The starting design was an antibody Fv modelled against a largely helical DUF3572 family protein from Phaeovulum. Its heavy-chain CDR-H2 and light-chain CDR-L3 covered a hydrophobic patch, while CDR-H3 and CDR-L1 met a neighboring acidic stretch.

Target sequence: MRIGQDTAEDLAASATIWLAGDPEIAGGFLSATGLAPEDLAQVAGDRGFLLAVLDYLLQRDDWVLAFARDQGIDPALPMLARQVLAGRAGMNWT

Starting design: VH: EVQLVESGGGLVQPGGSLRLSCAASGFTISGYSMHWVRQAPGKGLEWVASIFLPWGVKSYADSVKGRFTISADTSKNTAYLQMNSLRAEDTAVYYCARENYGGYRYKYTNRLDYWGQGTLVTVSS VL: DIQMTQSPSSLSASVGDRVTITCRASQSIKNYLAWYQQKPGSAPSLLIYSASTLQSGVPSRFSGSRSGTDFTLTISSLQPEDFATYYCQQSQLFGPFTFGQGTKVEIK

Backbone model:
């Protein structure tokens, strides 16, 4: 199963909204990353932020399964998106 | 049914202040982003500000940064726009809108699906 | 900052005509584009989001497409109620957002 860069970013953005919908999960993400709400508008489109979202989601299998169910997607997609954003498919960083 | 009702518009002198309200019904704003979009007479739409309520993330158009503040009171299900240091070019109808971004597979979908009727702000000597 | 260049600024067409409106983004915005309709005296209403997805309740004569940074709204057979101004809007997570300048469609 392969997904492109745009799909991986789209899925990570969707995961951001999903995490934010539960105050406990959202608080844990902000605590783990050290981000304050005022920082988020500046970084939310960055690959690093989107990667951090997917890494956080992937820490819990029950979260991955719940996210996949809520989005109607294959539970394997979050890990594939994470791999694409991490640059394993030959991305050039500048 | 989803409704957004803006209020607080009126006539104000340059340099003055005004606070707009957007009262929501038919849904709870706490899970959404709320937006202000303005339209000067005879002109097009201009996005002004948004707040992502789950995390309190605020964003502003460059034209209003430092002068306008978006906020919300979830206990009143209401979003606000505090407008300070008003200028003639701020004259417009101000719309409140809800951002929806769910319900379509793994695609991040971002759209303003419900709009209020607008409230007129006139900045004139 | 992302700029959205919308064309034409206005057009006149007859009922039944195929109408095409375009928006060009100054850089890639993926599929993060919506189209809105605004009738005189009313608030805008959503027609299309994610470049090509019709909002619920929107007639099937409306369609959207993307080619790179060029986006197109098409009305396949113009109806009298389609007299309105149309706006594209780019979006991104947490903003900022940008509207095109609008296209006024007049029914001849």
């Amino acid at each position: 199963m392969r997904i492109g860069q745009d799909t991986a970013e789209d899925l990570a953005a969707s995961a951001t909204i999903w995490l934010a919908g539960d105050p406990e999960i959202a608080g844990g993400f902000l605590s783990a990353t050290g981000l304050a709400p005022e920082d988020l508008a500046q970084v939310a489109g960055d690959r690093g932020f989107l990667l951090a979202v997917l890494d956080y989601l992937l820490q819990r299998d029950d979260w991955v399964l719940a996210f996949a169910r809520d989005q109607g997607i294959d539970p394997a997609l979050p890990m594939l998106a994470r791999q694409v954003l991490a640059g394993r498919a030959g991305m050039n960083w500048t | 049914e989803v409704q957004l009702v803006e209020s607080g518009g009126g006539l104000v002198q340059p340099g003055g202040s005004l606070r707009l309200s957007c009262a929501a019904s038919g849904f709870t704003i706490s899970g959404y982003s709320m937006h202000w979009v303005r339209q000067a007479p005879g002109k097009g739409l201009e996005w002004v500000a948004s707040i992502f309520l789950p995390w309190g993330v605020k964003s502003y158009a460059d034209s209003v940064k430092g002068r306008f503040t978006i906020s919300a009171d979830t206990s009143k299900n209401t979003a606000y726009l505090q407008m300070n240091s008003l200028r003639a070019e701020d004259t417009a109808v101000y719309y409140c809108a809800r951002e929806n971004y769910g319900g379509y597979r793994y695609k991040y979908t971002n759209r303003l699906d419900y709009w209020g009727q607008g409230t007129l702000v006139t900045v004139s000597s | 900052d992302i700029q959205m260049t919308q064309s034409p600024s206005s057009l006149s067409a007859s009922v039944g005509d195929r109408v095409t409106i375009t928006c060009r983004a100054s850089q890639s915005i993926k599929n993060y584009l919506a189209w809105y309709q605004q009738k005189p005296g009313s608030a805008p209403s959503l027609l299309i989001y994610s470049a090509s997805t019709l909002q619920s309740g929107v007639p099937s004569r409306f369609s959207g497409s993307r080619s790179g940074t060029d986006f197109t709204l098409t009305i396949s057979s113009l109806q009298p109620e389609d007299f309105a101004t149309y706006y594209c809007q780019q979006s991104q997570l947490f903003g900022p957002f940008t509207f095109g300048q609008g296209t006024k469609v007049e029914i001849k």

All structures and outcomes here are computed predictions, untested by experiment. Residues are numbered sequentially along each chain, not by an antibody scheme.

Heavy-chain Trp55 lay against target Thr16, Ala20, Ala26, Phe29, Leu30 and Leu40. Target Ile17 was surrounded by heavy-chain Phe52, Tyr101 and Tyr108 and light-chain Leu93, and light-chain Lys30 formed a salt bridge with target Glu9.

In the first round, heavy-chain p.Arg105Tyr and p.Tyr108Pro, both in CDR-H3, together had little effect on predicted binding and were not kept. Arg105 had hydrogen-bonded to the backbone of target Gly72, whereas tyrosine only grazed target Gln71. Tyr108 had covered target Asp10, Ala13 and Ile17, with a backbone hydrogen bond to Asp10. Proline, which lacks an amide hydrogen, brushed that helix without the bond. A new salt bridge from light-chain Lys30 to target Asp10 may have compensated.

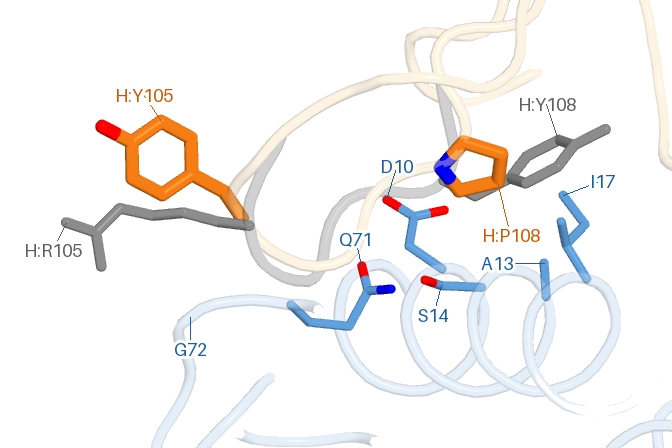
Heavy-chain p.Arg105Tyr and p.Tyr108Pro near target Asp10, Ile17, Gln71 and Gly72, with old side chains gray, new ones orange and target residues blue. The close-ups each come from a single predicted structure, whose polar contacts are dashed; some don't hold up in repeat predictions, and the text doesn't count them.

Heavy-chain p.Tyr108Lys likely disfavored complex formation, according to the model, and was dropped. Although tyrosine had lain beside the acidic target Asp10, lysine found no stable partner. Heavy-chain Tyr106 also lost target Thr7, Leu11 and Ile73, suggesting a wider disturbance of the loop.

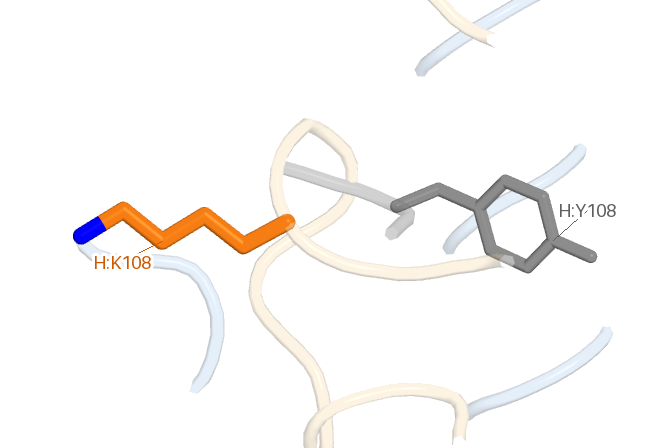
Heavy-chain p.Tyr108Lys, with the old binder superimposed on the new pose and no target residue near enough to draw.

Heavy-chain p.Tyr108Glu with light-chain p.Leu93Lys was evaluated next, and the predicted effect was strongly unfavorable. The variant could not be placed reliably on the target and was discarded. Leu93 had covered target Ala13, Thr16, Ile17 and Ala44, a poor setting for a charge, and glutamate may have repelled target Asp10. Either mutation could have been responsible.

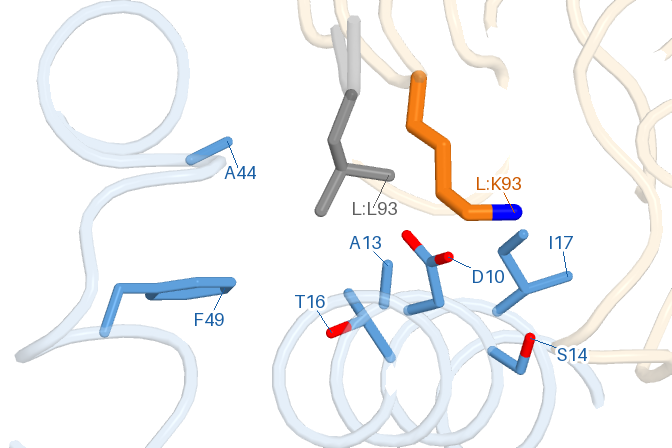
Light-chain p.Leu93Lys with target Ala13, Thr16, Ile17 and Ala44.

Heavy-chain p.Phe52Trp and p.Tyr101Phe greatly weakened predicted binding and were rejected. In CDR-H2, tryptophan retained target Ile17 and Ala20 and added Thr16, while Phe101 in CDR-H3 still met Ile17. Elsewhere, heavy-chain Trp55 lost target Leu30, and light-chain Leu93 and Phe94 lost target Ala44 and Leu40, respectively. The bulkier ring may have displaced its neighbors, though the missing hydroxyl could also have mattered.

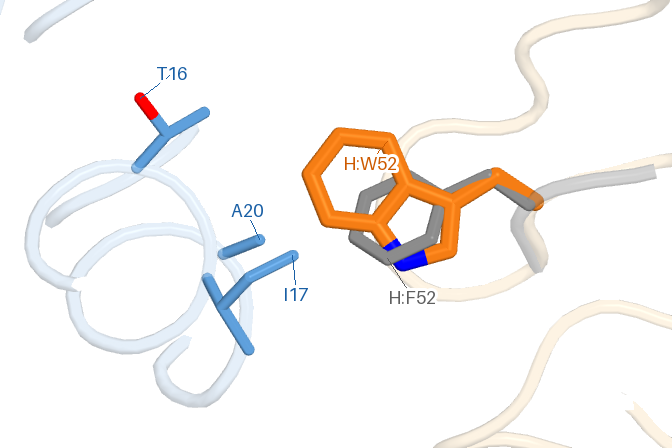
Heavy-chain p.Phe52Trp with target Thr16, Ile17 and Ala20.

Heavy-chain p.Gly56Arg likely left complex formation unaffected in the model, so the starting design remained the current lead. Arginine, like glycine, only skimmed target Pro37, as would be expected at the rim of an interface. A new backbone hydrogen bond between heavy-chain Tyr106 and target Leu11 brought no evident gain.

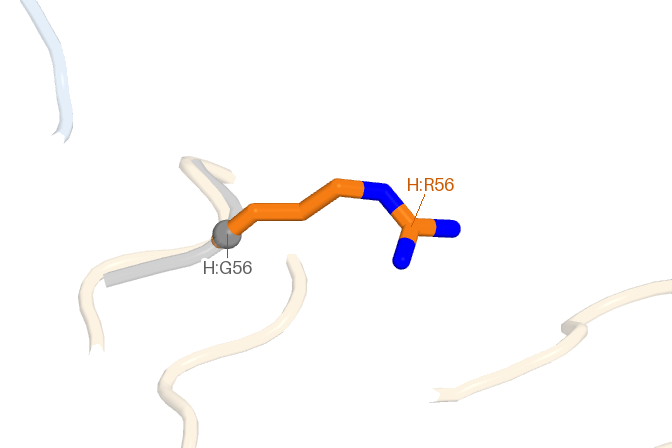
Heavy-chain p.Gly56Arg, with no target residue within drawing range.

For light-chain p.Leu93Val, the computed verdict was unfavorable, and leucine stayed. The shorter valine kept target Ala44 but no longer reached Ala13, Thr16 or Ile17, and light-chain Tyr32 stopped packing against target Asp10. Hydrophobicity alone was apparently insufficient without the length to span the site.

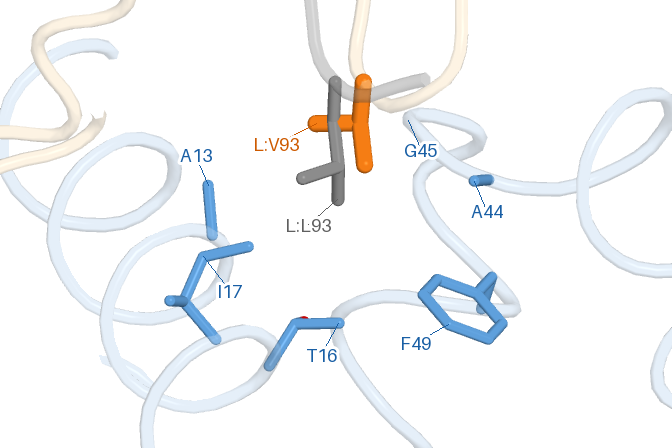
Light-chain p.Leu93Val with target Ala13, Thr16, Ile17 and Ala44.

Heavy-chain p.Tyr106Asn had essentially no effect on predicted binding and was not adopted. Tyrosine had rested on target Thr7, Leu11, Ile73 and Leu77, whereas the small, polar asparagine lay elsewhere, loosely near target Ile17, Trp18 and Gly21. The contacts did not explain why losing so much packing cost so little.

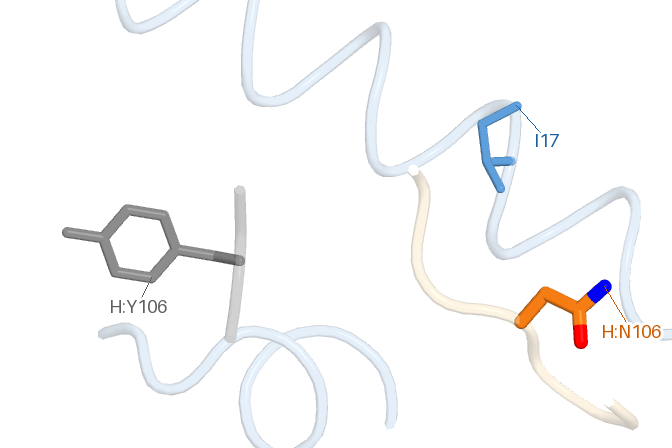
Heavy-chain p.Tyr106Asn near target Ile17, with the old binder superimposed on the new pose.

Light-chain p.Tyr32Arg likely favored complex formation, by the model's estimate, and the variant became the current lead. This CDR-L1 tyrosine had packed against and hydrogen-bonded to target Asp10. Arginine formed a salt bridge instead. Pairing the carboxylate with a positive charge probably accounted for the gain, which came even though heavy-chain Tyr106 lost target Leu11.

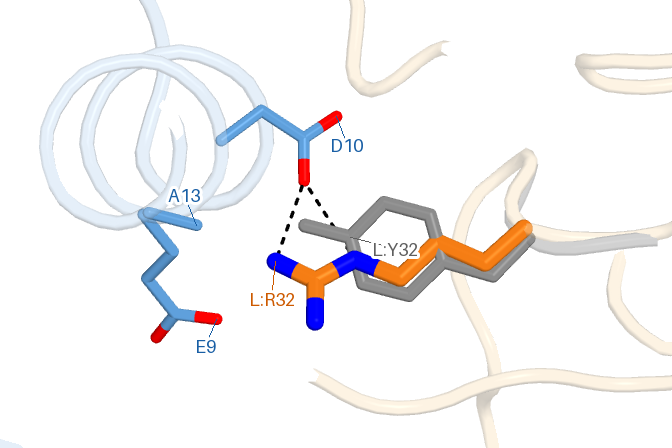
Light-chain p.Tyr32Arg with target Glu9, Asp10 and Ala13.

The following round combined heavy-chain p.Pro54Asp with light-chain p.Arg32Gly, and the prediction was strongly unfavorable. No dependable pose emerged, and the current lead stood. Glycine could not supply the salt bridge to target Asp10, and aspartate put a charge where proline had met the nonpolar target Ala20. Their separate costs were unknown.

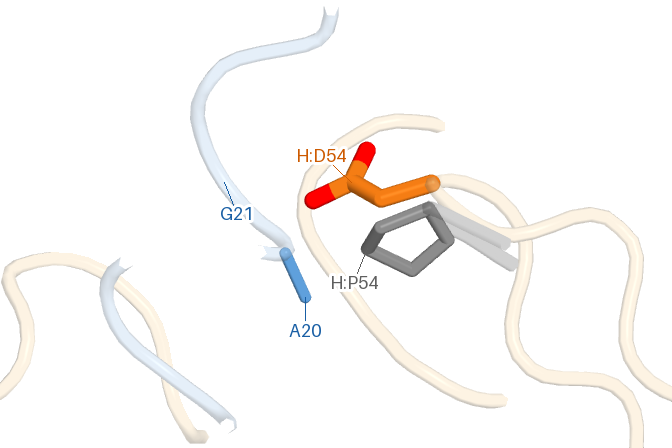
Heavy-chain p.Pro54Asp with target Ala20 and Gly21.

Heavy-chain p.Tyr101Leu and light-chain p.Gly95Leu sharply weakened predicted binding and were set aside. Leucine preserved the contact of Tyr101 with target Ile17, and light-chain position 95 had no lasting target contact before or after. However, light-chain Leu93 slipped off target Ala13 and Ile17. Either mutation might have shifted CDR-L3 indirectly.

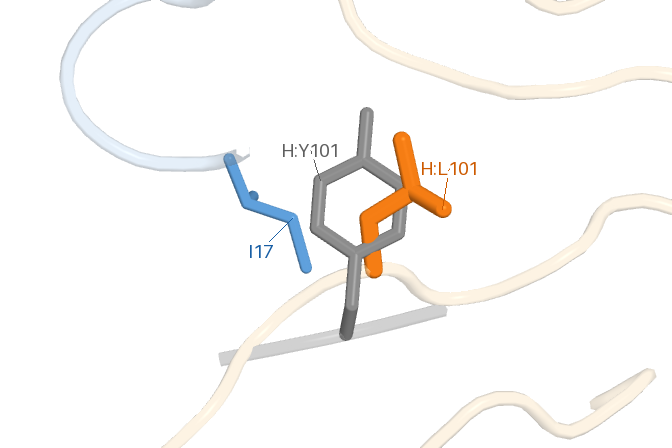
Heavy-chain p.Tyr101Leu with target Ile17.

Heavy-chain p.Trp55Ser with light-chain p.Lys30His was predicted to disfavor complex formation heavily, and neither was kept. The model gave no credible placement. Serine was too small to replace the indole across the hydrophobic patch, and histidine, shorter than lysine and mostly neutral, was a poor candidate for the salt bridge to target Glu9. Both losses plausibly contributed.

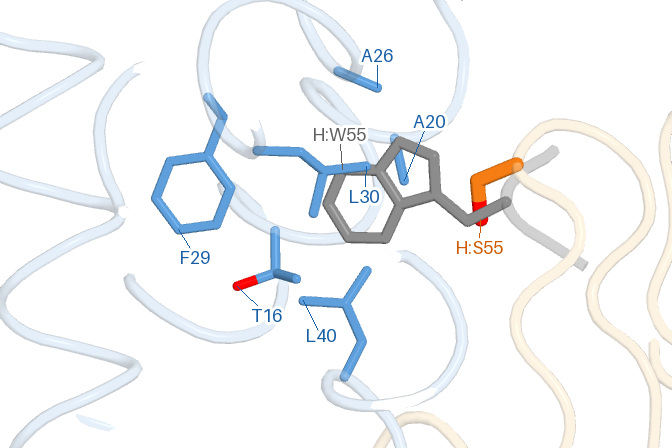
Heavy-chain p.Trp55Ser with target Thr16, Ala20, Ala26, Phe29, Leu30 and Leu40.

Light-chain p.Phe94Leu was judged neutral for predicted binding, leaving the current lead unchanged. Phenylalanine had touched target Thr16, Leu40 and Ala44, of which leucine kept only Ala44. Heavy-chain Trp55 picked up target Leu19, perhaps offsetting the loss.

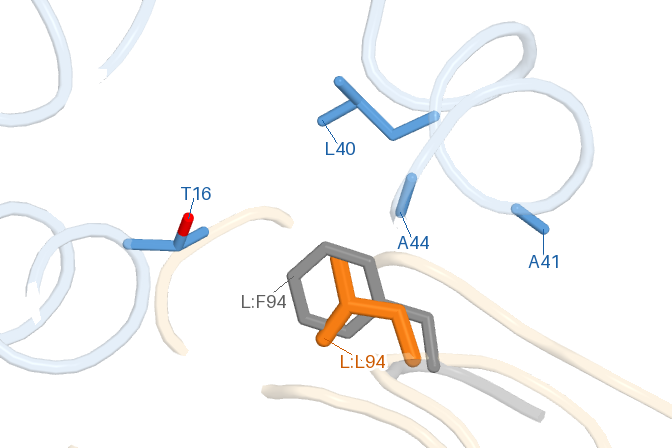
Light-chain p.Phe94Leu with target Thr16, Leu40, Ala41 and Ala44.

Heavy-chain p.Tyr108Lys, now alongside light-chain Arg32, greatly weakened predicted binding and was rejected. In the current lead, tyrosine packed against target Asp10 and Ala13. Lysine touched only Asp10, and the salt bridge from light-chain Arg32 disappeared, as did the contact of heavy-chain Trp55 with target Leu30. Competition between the positive charges was possible, but lysine had also fared poorly without Arg32, so it probably suited this helical surface badly in itself.

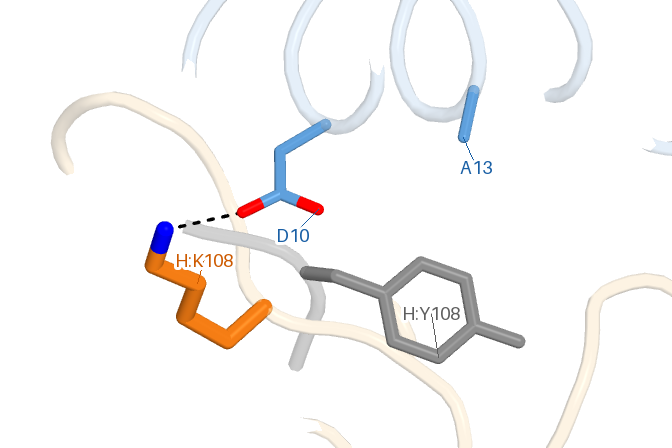
Heavy-chain p.Tyr108Lys with target Asp10 and Ala13.

Heavy-chain p.Lys107Gln and p.Tyr108Phe together likely favored complex formation in the model, and this variant became the current lead. Lys107 had grazed target Ser14, and glutamine lightly touched Asp10 and Gln71 as well. Phe108 extended the packing from target Asp10 and Ala13 to Ser14 and Ile17, and restored the backbone hydrogen bond to Asp10 seen in the starting design. A ring without the hydroxyl may have seated better, but the removal of the neighboring charge could also have helped.

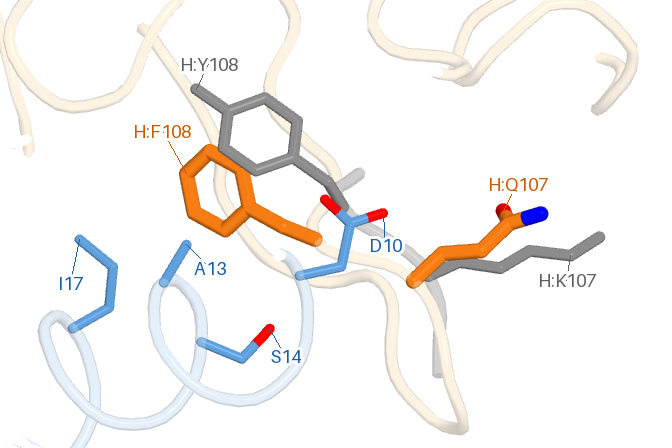
Heavy-chain p.Lys107Gln and p.Tyr108Phe with target Asp10, Ala13, Ser14 and Ile17.

For light-chain p.Gly95Ser, the computed effect on binding was unfavorable, and glycine was retained. Glycine had made no persistent target contact, and serine just brushed target Ala41, which hardly explained the decline. CDR-L3 may have needed glycine's backbone freedom, a reading consistent with the earlier variant carrying leucine here.

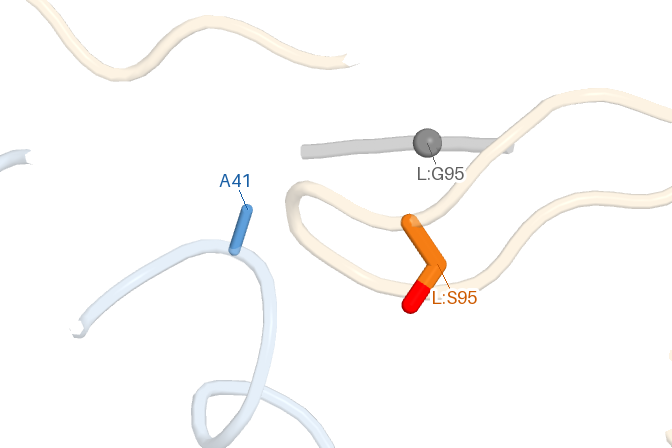
Light-chain p.Gly95Ser with target Ala41.

The best design overall carried light-chain p.Tyr32Arg and heavy-chain p.Lys107Gln and p.Tyr108Phe. It was predicted to bind far better than the starting design, with a confidently modelled interface.

Final design: VH: EVQLVESGGGLVQPGGSLRLSCAASGFTISGYSMHWVRQAPGKGLEWVASIFLPWGVKSYADSVKGRFTISADTSKNTAYLQMNSLRAEDTAVYYCARENYGGYRYQFTNRLDYWGQGTLVTVSS VL: DIQMTQSPSSLSASVGDRVTITCRASQSIKNRLAWYQQKPGSAPSLLIYSASTLQSGVPSRFSGSRSGTDFTLTISSLQPEDFATYYCQQSQLFGPFTFGQGTKVEIK

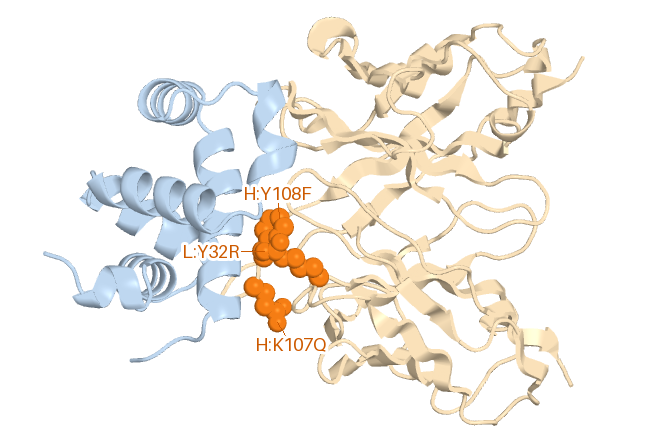
The final complex, with the target pale blue, the binder pale orange and side chains that differ from the start as orange spheres.

Against this target, the predictions favored hydrophobic cover for the surface around Ile17, Ala20 and Leu40, with positive charges placed for Glu9 and Asp10. Heavy-chain Phe52, Pro54, Trp55 and Tyr101 contributed to that cover, although they were only changed in paired mutations. Light-chain position 93 preferred leucine's reach to valine's, and position 95 did best as glycine. Light-chain Lys30 paired with target Glu9, and light-chain Arg32, paired with target Asp10, gave the clearest gain from a single mutation.

Heavy-chain position 108 did best as phenylalanine next to Gln107, although proline was tolerated in one combination. Heavy-chain positions 56 and 106 and light-chain position 94 each accepted a substitution without predicted benefit. The predictions argued against lysine at heavy-chain 108 despite the nearby acid, against side chains at light-chain 95 and, less directly, against adding charge to the hydrophobic patch or shrinking the tryptophan that covered it.